The target is a resolvase/invertase-type recombinase catalytic domain-containing protein from Streptomyces.

Target sequence: MPDDVIVGYLRRLDGTDDNAVRQLVLAMRNFADAKRLVLTMVFVEQEPGVTSTLGTMTRYCLRHGIRQVVVPSALHLNRLPGLAALSRELLAQSIGGQVWIATGGEDA

Starting nanobody binder, numbered sequentially rather than by an antibody scheme: EVQLVESGGGVVQPGGSLRLSCAASGFTVSSYKMSWVRQAPGKGPEWVSSISGRSGDTLYADSVKGRFTISRDNSKNTLYLQMNSLRPEDTALYYCAKEALRSGIYSFYSSQGTLVTVSS

Structure prediction before any mutation:
Amino acid sequence: MPDDVIVGYLRRLDGTDDNAVRQLVLAMRNFADAKRLVLTMVFVEQEPGVTSTLGTMTRYCLRHGIRQVVVPSALHLNRLPGLAALSRELLAQSIGGQVWIATGGEDA
Amino acid sequence: EVQLVESGGGVVQPGGSLRLSCAASGFTVSSYKMSWVRQAPGKGPEWVSSISGRSGDTLYADSVKGRFTISRDNSKNTLYLQMNSLRPEDTALYYCAKEALRSGIYSFYSSQGTLVTVSS
């Protein structure tokens, strides 16, 4: 049951309105479906410069045994590619699982 | 139990019209943002149109502006999409969705979809 569950994380980047959030969620659902994973929840970081929602998501995953996270692109983890890669690895280690990029590595 | 049941799909010639319906139960359509989304064969899902819950304000993707009209009938708790001047590129599975974002958690509940095929 928890092994086929995936949660999503995105942050509102500059110019990201509600329509853009919807499109990112749909992209993550499409990715999850292709992996035969069930996207049950998407956590949205609404304020720039904070990661409180990322922290909430991480605690939720640990509490519920969820080991899979998807993000729309690496930019949602950090603007700088090297730091985004580090954040992806640290998050994966924290939940004991994997962090996926829905666009296949494309920035969006 | 929340349910969305869509109907009105089918095969139509280019330039034709169809009206899709999405009957809701278990919640009031005017209390939520409601949307139409389509997914063409071999492509990812594409947002088509939304209607705001309380205000009733409408938004459209550029690809459908002027041809499609979203509406709702609150007495029937039903969402509609009037599709005019249909083109072959409008061929897709169309589904309706209820959207909410509360306390940093986004929810998107959608119907199974109804197929629209636009072909000669």
């Amino acid at each position: 049951m928890p092994d086929d569950v995936i949660v999503g994380y995105l942050r509102r980047l500059d110019g990201t309105d509600d329509n853009a959030v919807r499109q990112l969620v749909l992209a993550m659902r499409n990715f999850a479906d292709a992996k035969r994973l069930v996207l049950t929840m998407v956590f949205v970081e609404q304020e720039p410069g904070v990661t409180s929602t990322l922290g909430t998501m991480t605690r939720y995953c640990l509490r519920h045994g969820i080991r899979q996270v998807v993000v729309p692109s690496a930019l949602h983890l950090n603007r700088l590619p090297g730091l985004a890669a580090l954040s992806r690895e640290l998050l994966a280690q924290s939940i004991g699982g994997q962090v996926w990029i829905a666009t296949g590595g494309e920035d969006a | 139990e929340v349910q969305l049941v869509e109907s009105g799909g089918g095969v139509v010639q280019p330039g034709g019209s169809l009206r899709l319906s999405c009957a809701a139960s278990g919640f009031t359509v005017s209390s939520y943002k409601m949307s139409w989304v389509r997914q063409a064969p071999g492509k990812g899902p594409e947002w088509v149109s939304s209607i705001s819950g309380r205000s009733g304000d409408t938004l459209y993707a550029d690809s459908v502006k002027g041809r499609f009209t979203i509406s709702r009938d609150n007495s029937k708790n039903t969402l509609y999409l009037q599709m005019n001047s249909l083109r072959p590129e409008d061929t897709a599975l169309y589904y309706c969705a209820k959207e909410a974002l509360r306390s940093g958690i986004y929810s998107f509940y959608s119907s199974q979809g109804t197929l629209v095929t636009v072909s000669s």

All structures and binding effects described here are computed predictions, not experimental findings.

## Mutant 1: S107T

The binder's S107 has no steady contact with the target. With S107T, binding is expected to increase relative to the starting design, making this mutant the incumbent, the best design so far. T107 grazes target T40 and M41, and binder Y106 gains packing against target V42, although contacts with target D18, N19 and R22 are lost. The added methyl group may help seat the binder's loop along the target strand.

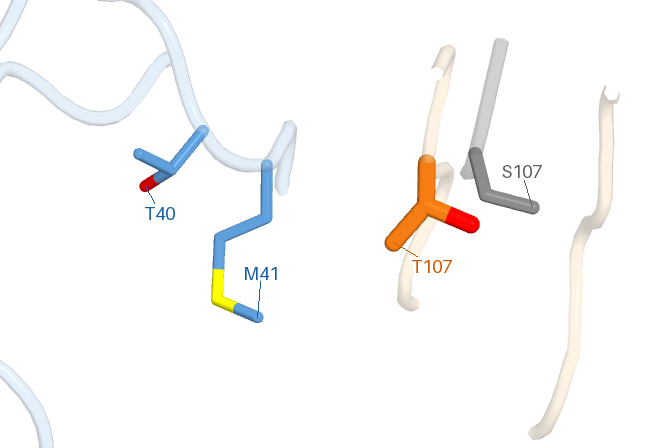
S107T beside target T40 and M41, with the old side chain gray, the new one orange and target residues blue. Each close-up shows one of several predicted models, with close polar atoms joined by dashes; the description keeps to bonds found in a majority of the models.

## Mutant 2: F108Q

F108Q replaces a ring that rests on L26 and R29 of the target helix. The binder plausibly binds far worse, and the incumbent stands. No reliable bound structure emerges, but glutamine is probably too polar to cover the leucine and the aliphatic stem of the arginine.

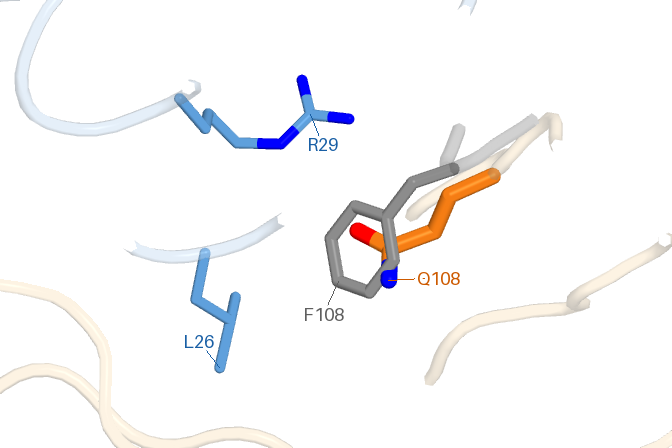
F108Q with target L26 and R29.

## Mutant 3: S50F/T107A

S50F/T107A alters two light contacts, those of binder S50 with target R22 and binder T107 with target T40 and M41. The predicted result is a large loss of binding relative to the incumbent. The mutant cannot be placed with confidence. Crowding of target R22 and a looser fit along the strand are both possible causes.

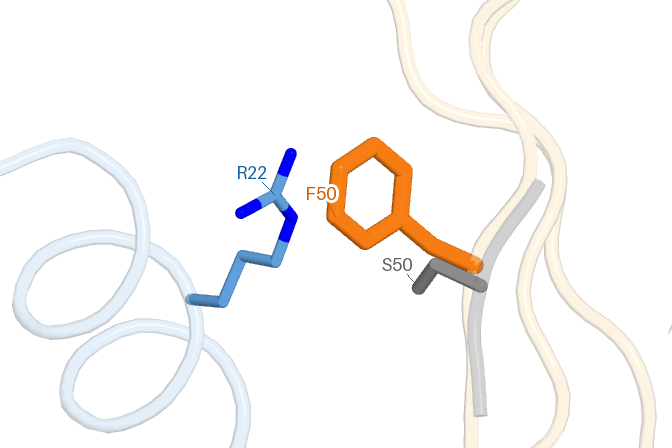
S50F with target R22.

## Mutant 4: G104I

Binder G104 shares a backbone hydrogen bond with target V44. There is reason to expect that G104I leaves binding about the same, and glycine stays. I104 keeps that bond and reaches target T53 and T56, while binder S50 and S103 gain hydrogen bonds to target R22 and Q46, respectively. A side chain apparently fits here, but the extra contacts bring no clear benefit.

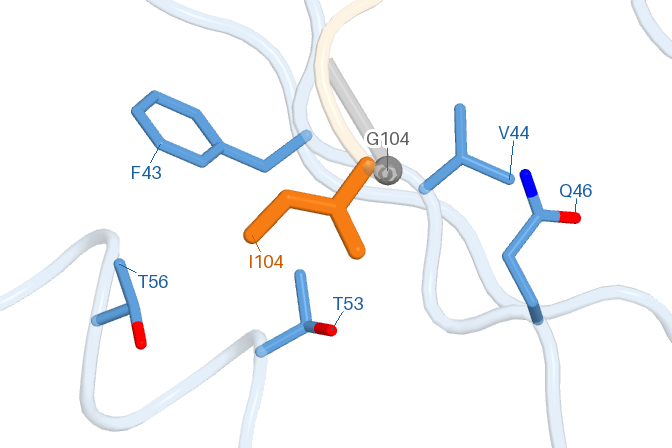
G104I with target F43, V44, Q46, T53 and T56.

## Mutant 5: S35I

S35I enlarges a binder residue that only brushes target R22. Set against the incumbent, its modelled binding is inferior. I35 makes the same faint contact, and binder Q39 gains a hydrogen bond to target N30, so the contacts do not explain the loss.

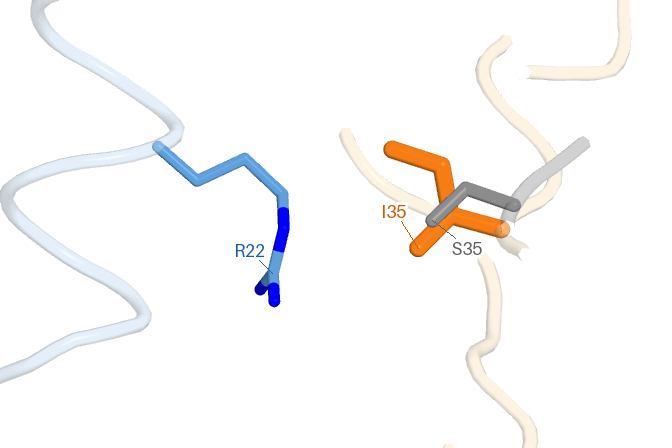
S35I with target R22.

## Mutant 6: G104N

G104N puts a polar side chain on the glycine that pairs with the backbone of target V44. Modelling suggests that the binder gains affinity, and this mutant becomes the incumbent. N104 preserves the pairing and hydrogen-bonds to target T53, while binder S50 regains its bond to target R22. Since isoleucine also restores the S50 bond without benefit, the polar contact with T53 is the likelier cause.

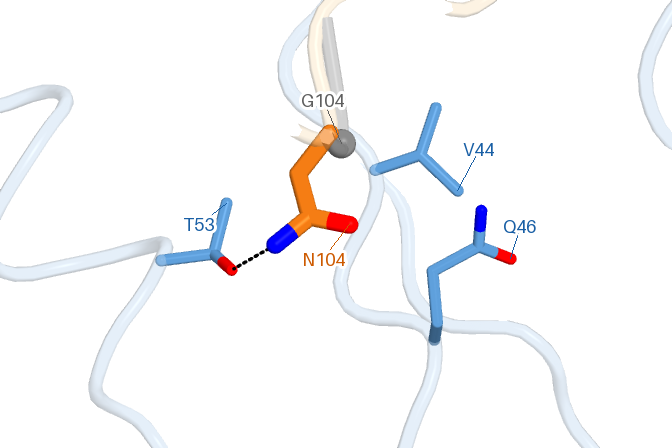
G104N with target V44, Q46 and T53.

## Mutant 7: E99Y/I105L

Binder E99 lies against target R22 and forms a salt bridge with it, while binder I105 covers target M41 and F43. With E99Y/I105L, binding is expected to fall sharply relative to the incumbent. No dependable complex is obtained. Removing the arginine's charge partner is a plausible cause, although this pair alone cannot separate the two mutations.

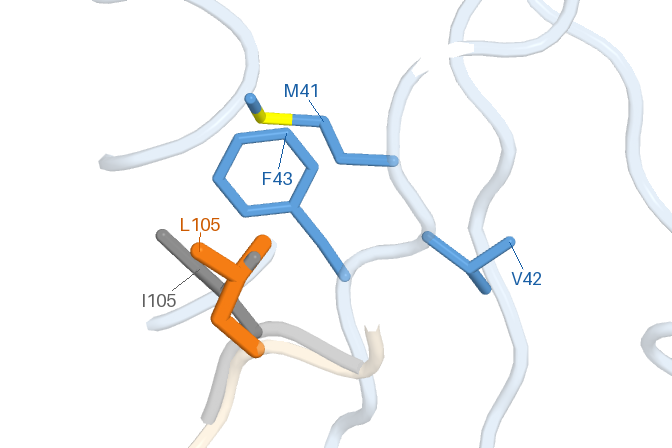
I105L with target M41, V42 and F43.

## Mutant 8: T107S

T107S reverts the threonine that lightly touches target T40 and M41. With serine back in place, the binder is predicted to bind worse, so threonine is retained. S107 again lacks a stable contact, supporting the inference that the methyl group matters even where it only skims the target.

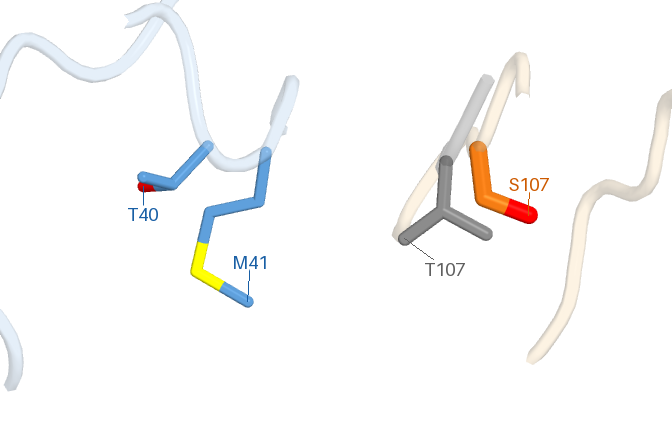
T107S with target T40 and M41.

## Mutant 9: L101I/Y106H

L101I/Y106H changes a leucine that contacts target V44 and a tyrosine that rests on target V21 and V25 while bonding to the backbone of target V42. The computed result is a large loss of binding against the incumbent. The binding mode is unresolved. The smaller, more polar histidine may cover the valines poorly, but altered branching at binder position 101 could also contribute.

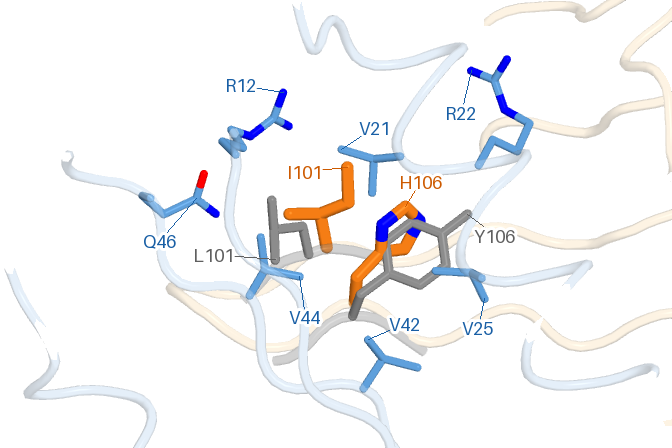
L101I/Y106H with nearby target residues, including V21, V25, V42 and V44.

## Mutant 10: S103G/F108M

Binder S103 has no persistent target contact, whereas binder F108 sits on target L26 and R29. There is reason to expect that S103G/F108M strengthens binding, and both mutations enter the incumbent. G103 makes a backbone hydrogen bond to target Q46, and M108 keeps both partners of the ring. Binder N104 and T107 now pack against target T53 and M41, respectively. A more flexible loop and a pliable hydrophobic side chain may allow a closer fit, though neither mutation can be credited alone.

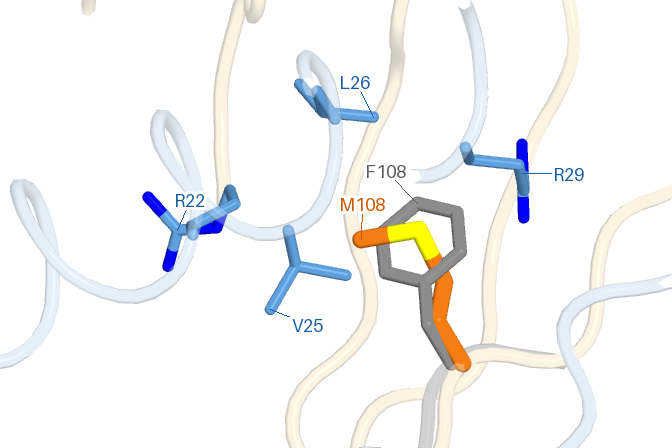
F108M with target R22, V25, L26 and R29.

## Mutant 11: Y106F

Y106F removes the hydroxyl from a tyrosine that now contacts target V25 and V42 and pairs with the latter's backbone. Compared with the incumbent, its predicted binding is inferior. F106 retains V25 and the backbone bond but loses packing against V42, while binder W47 gains contact with target N19. The hydroxyl may help position the ring between helix and strand.

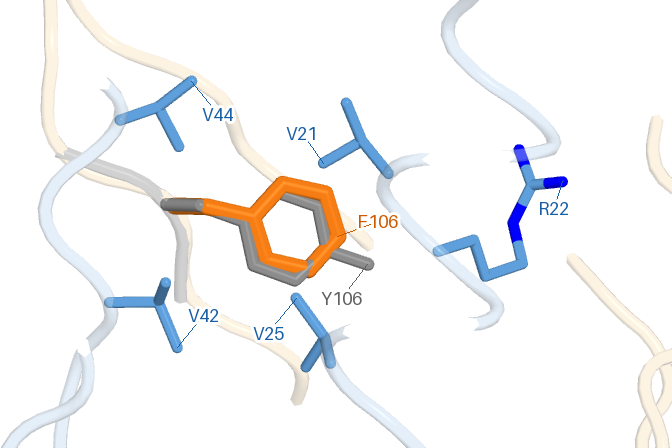
Y106F with target V21, R22, V25, V42 and V44.

## Mutant 12: S50R/M108Y

Binder S50 hydrogen-bonds to target R22, and binder M108 lies over target L26 and R29. Modelling suggests that S50R/M108Y costs a great deal of affinity. R50 presses against target R22, bringing two positive charges together. Y108 touches target V25 and R29 and hydrogen-bonds to the latter but leaves L26, and binder T107 loses its packing against target M41. Repulsion and displaced hydrophobic contacts could both be responsible.

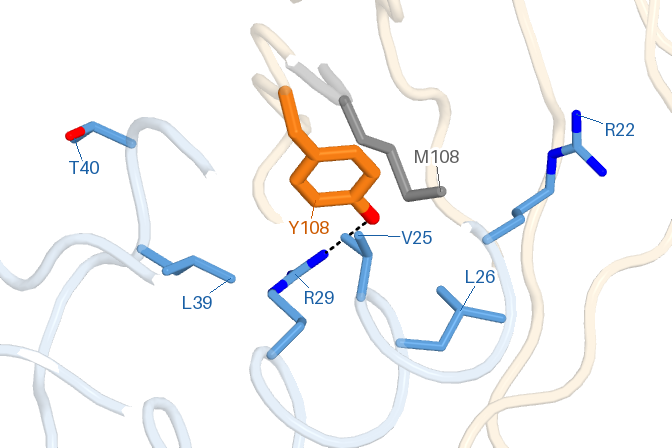
M108Y with nearby target residues, including V25, L26 and R29.

## Mutant 13: N104Y

Binder N104 pairs with the backbone of target V44 and leans on target T53. With N104Y, binding is expected to stay roughly level with the incumbent, which keeps asparagine. Y104 preserves both contacts and adds target F43 and T56. As with isoleucine, covering more surface here seems to offer little in itself.

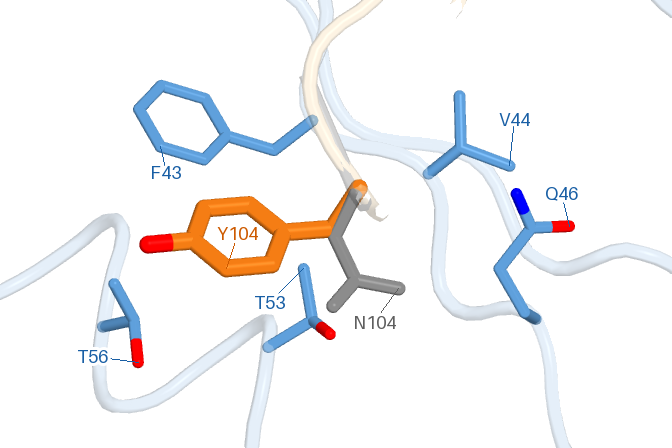
N104Y with target F43, V44, Q46, T53 and T56.

## Mutant 14: Y106L/M108D

Y106L/M108D replaces the tyrosine on target V25 and V42 and the methionine on target L26 and R29. With both in place, the binder is predicted to bind far worse than the incumbent. It finds no convincing position on the target. Leucine lacks the ring's reach, and aspartate would put a charge beside L26, a cost that nearby R29 may not offset.

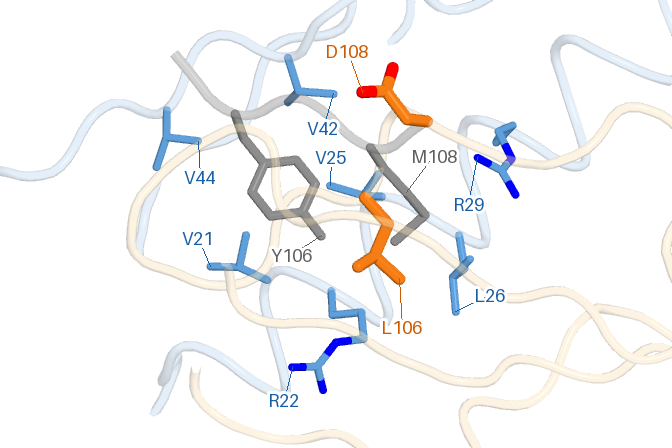
Y106L/M108D laid onto the earlier design's pose, with target residues including V25, L26, R29 and V42.

## Mutant 15: I105L

I105L alone shifts the branch of the side chain covering target M41 and F43. The computed result is approximate parity in binding with the incumbent, and isoleucine remains. L105 keeps both partners, suggesting that either aliphatic shape serves. This points to E99Y as the main liability in mutant 7, although the surrounding sequence has since changed.

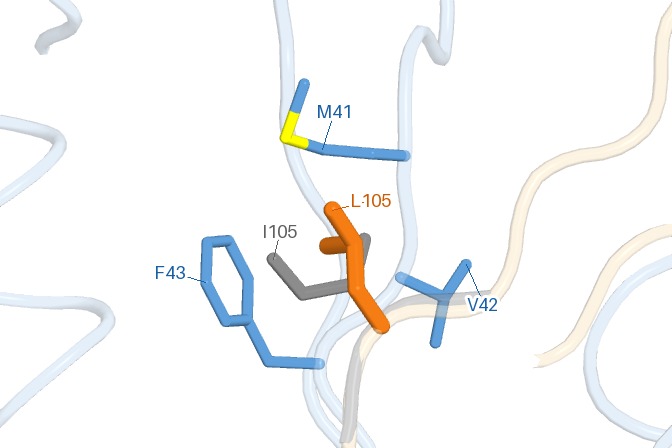
I105L with target M41, V42 and F43.

## Mutant 16: Y106I

Binder Y106 spans target V25 and V42 and bonds to the V42 backbone. There is reason to expect that Y106I makes binding much weaker, and tyrosine is kept. The complex is too uncertain to assign contacts. A short, branched side chain probably cannot bridge helix and strand, consistent with the milder penalty for phenylalanine.

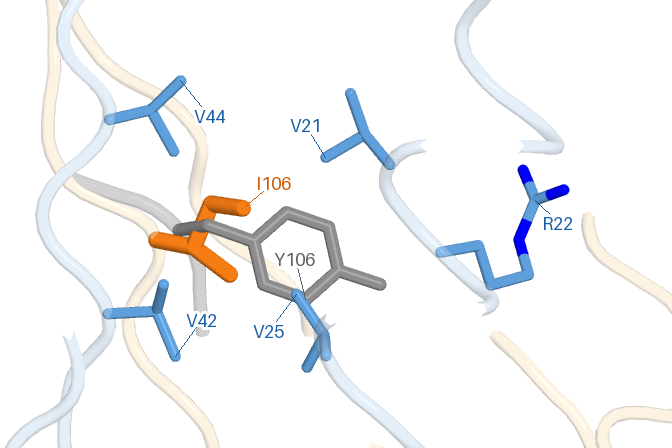
Y106I with target V21, R22, V25, V42 and V44.

## Mutant 17: L101W/N104G

L101W/N104G changes a leucine that now only skims target R12, V44 and Q46, and an asparagine that touches target T53 and pairs with V44. Set against the incumbent, its modelled binding is superior, and both mutations are carried forward. W101 packs against target V21 and V44, and G104 keeps the backbone bond while giving up T53. Binder G103 loses its bond to target Q46, and binder Q39 gains one to target N30. Because glycine ranks below asparagine in mutant 6, the large indole filling space between the valines is the likelier source of the gain, though it is not tested alone.

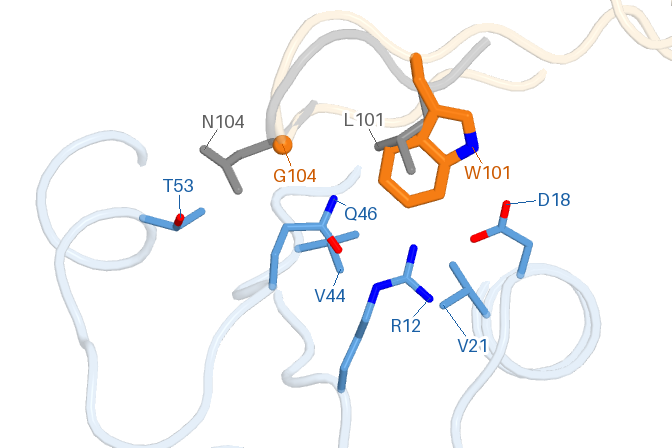
L101W/N104G with nearby target residues, including V21, V44, Q46 and T53.

## Mutant 18: T107S/M108Q

Binder T107 rests on target M41, and binder M108 now contacts target R22, L26 and R29. Modelling suggests that T107S/M108Q sharply reduces affinity, leaving the incumbent unchanged. No trustworthy bound arrangement results. Both mutations remove nonpolar surface and echo the separate losses in mutants 2 and 8, so both probably contribute.

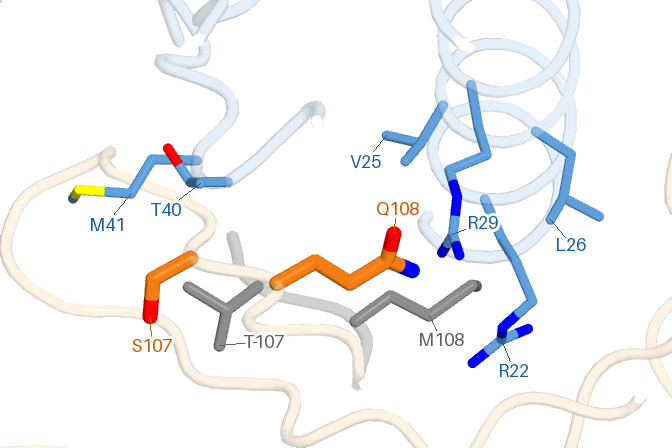
T107S/M108Q with target R22, V25, L26, R29, T40 and M41.

## The final design and the target's preferences

The best design overall is mutant 17, which differs from the start by L101W/S103G/S107T/F108M. It is predicted to bind far better than the starting design, with a confidently modelled interface.

Final sequence: EVQLVESGGGVVQPGGSLRLSCAASGFTVSSYKMSWVRQAPGKGPEWVSSISGRSGDTLYADSVKGRFTISRDNSKNTLYLQMNSLRPEDTALYYCAKEAWRGGIYTMYSSQGTLVTVSS

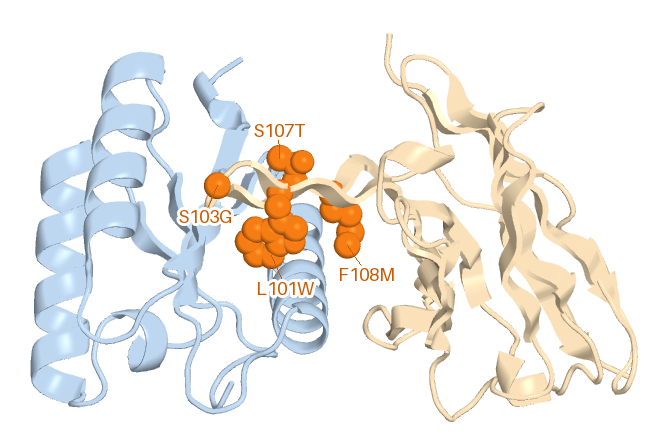
The final complex, with the target pale blue, the binder pale orange and side chains that differ from the start shown as orange spheres.

The predictions favor a binder loop that pairs with the target strand, through backbone bonds from binder positions 104 and 106 to target V44 and V42, while covering the adjacent hydrophobic surface. On the binder, they favor tyrosine at 106 over target V25, threonine at 107 against target M41, a hydrophobic residue such as methionine at 108 over target L26 and R29, and probably tryptophan at 101 between target V21 and V44. Position 105 accepts isoleucine or leucine. Position 104 tolerates small and large residues, with asparagine preferred to glycine in the one direct comparison, while glycine at 103 is supported only together with F108M.

Along the target helix, the favored design keeps binder E99 as the charge partner of target R22, binder V37 and P45 against target L26, and hydrogen bonds from binder Q39 and S110 to target N30 and R29. The predictions disfavor shrinking binder Y106, placing a small polar or charged group at 108, and isoleucine at 35. They also argue against removing E99 or putting a bulky or positive residue at binder position 50, although that evidence comes only from double mutants.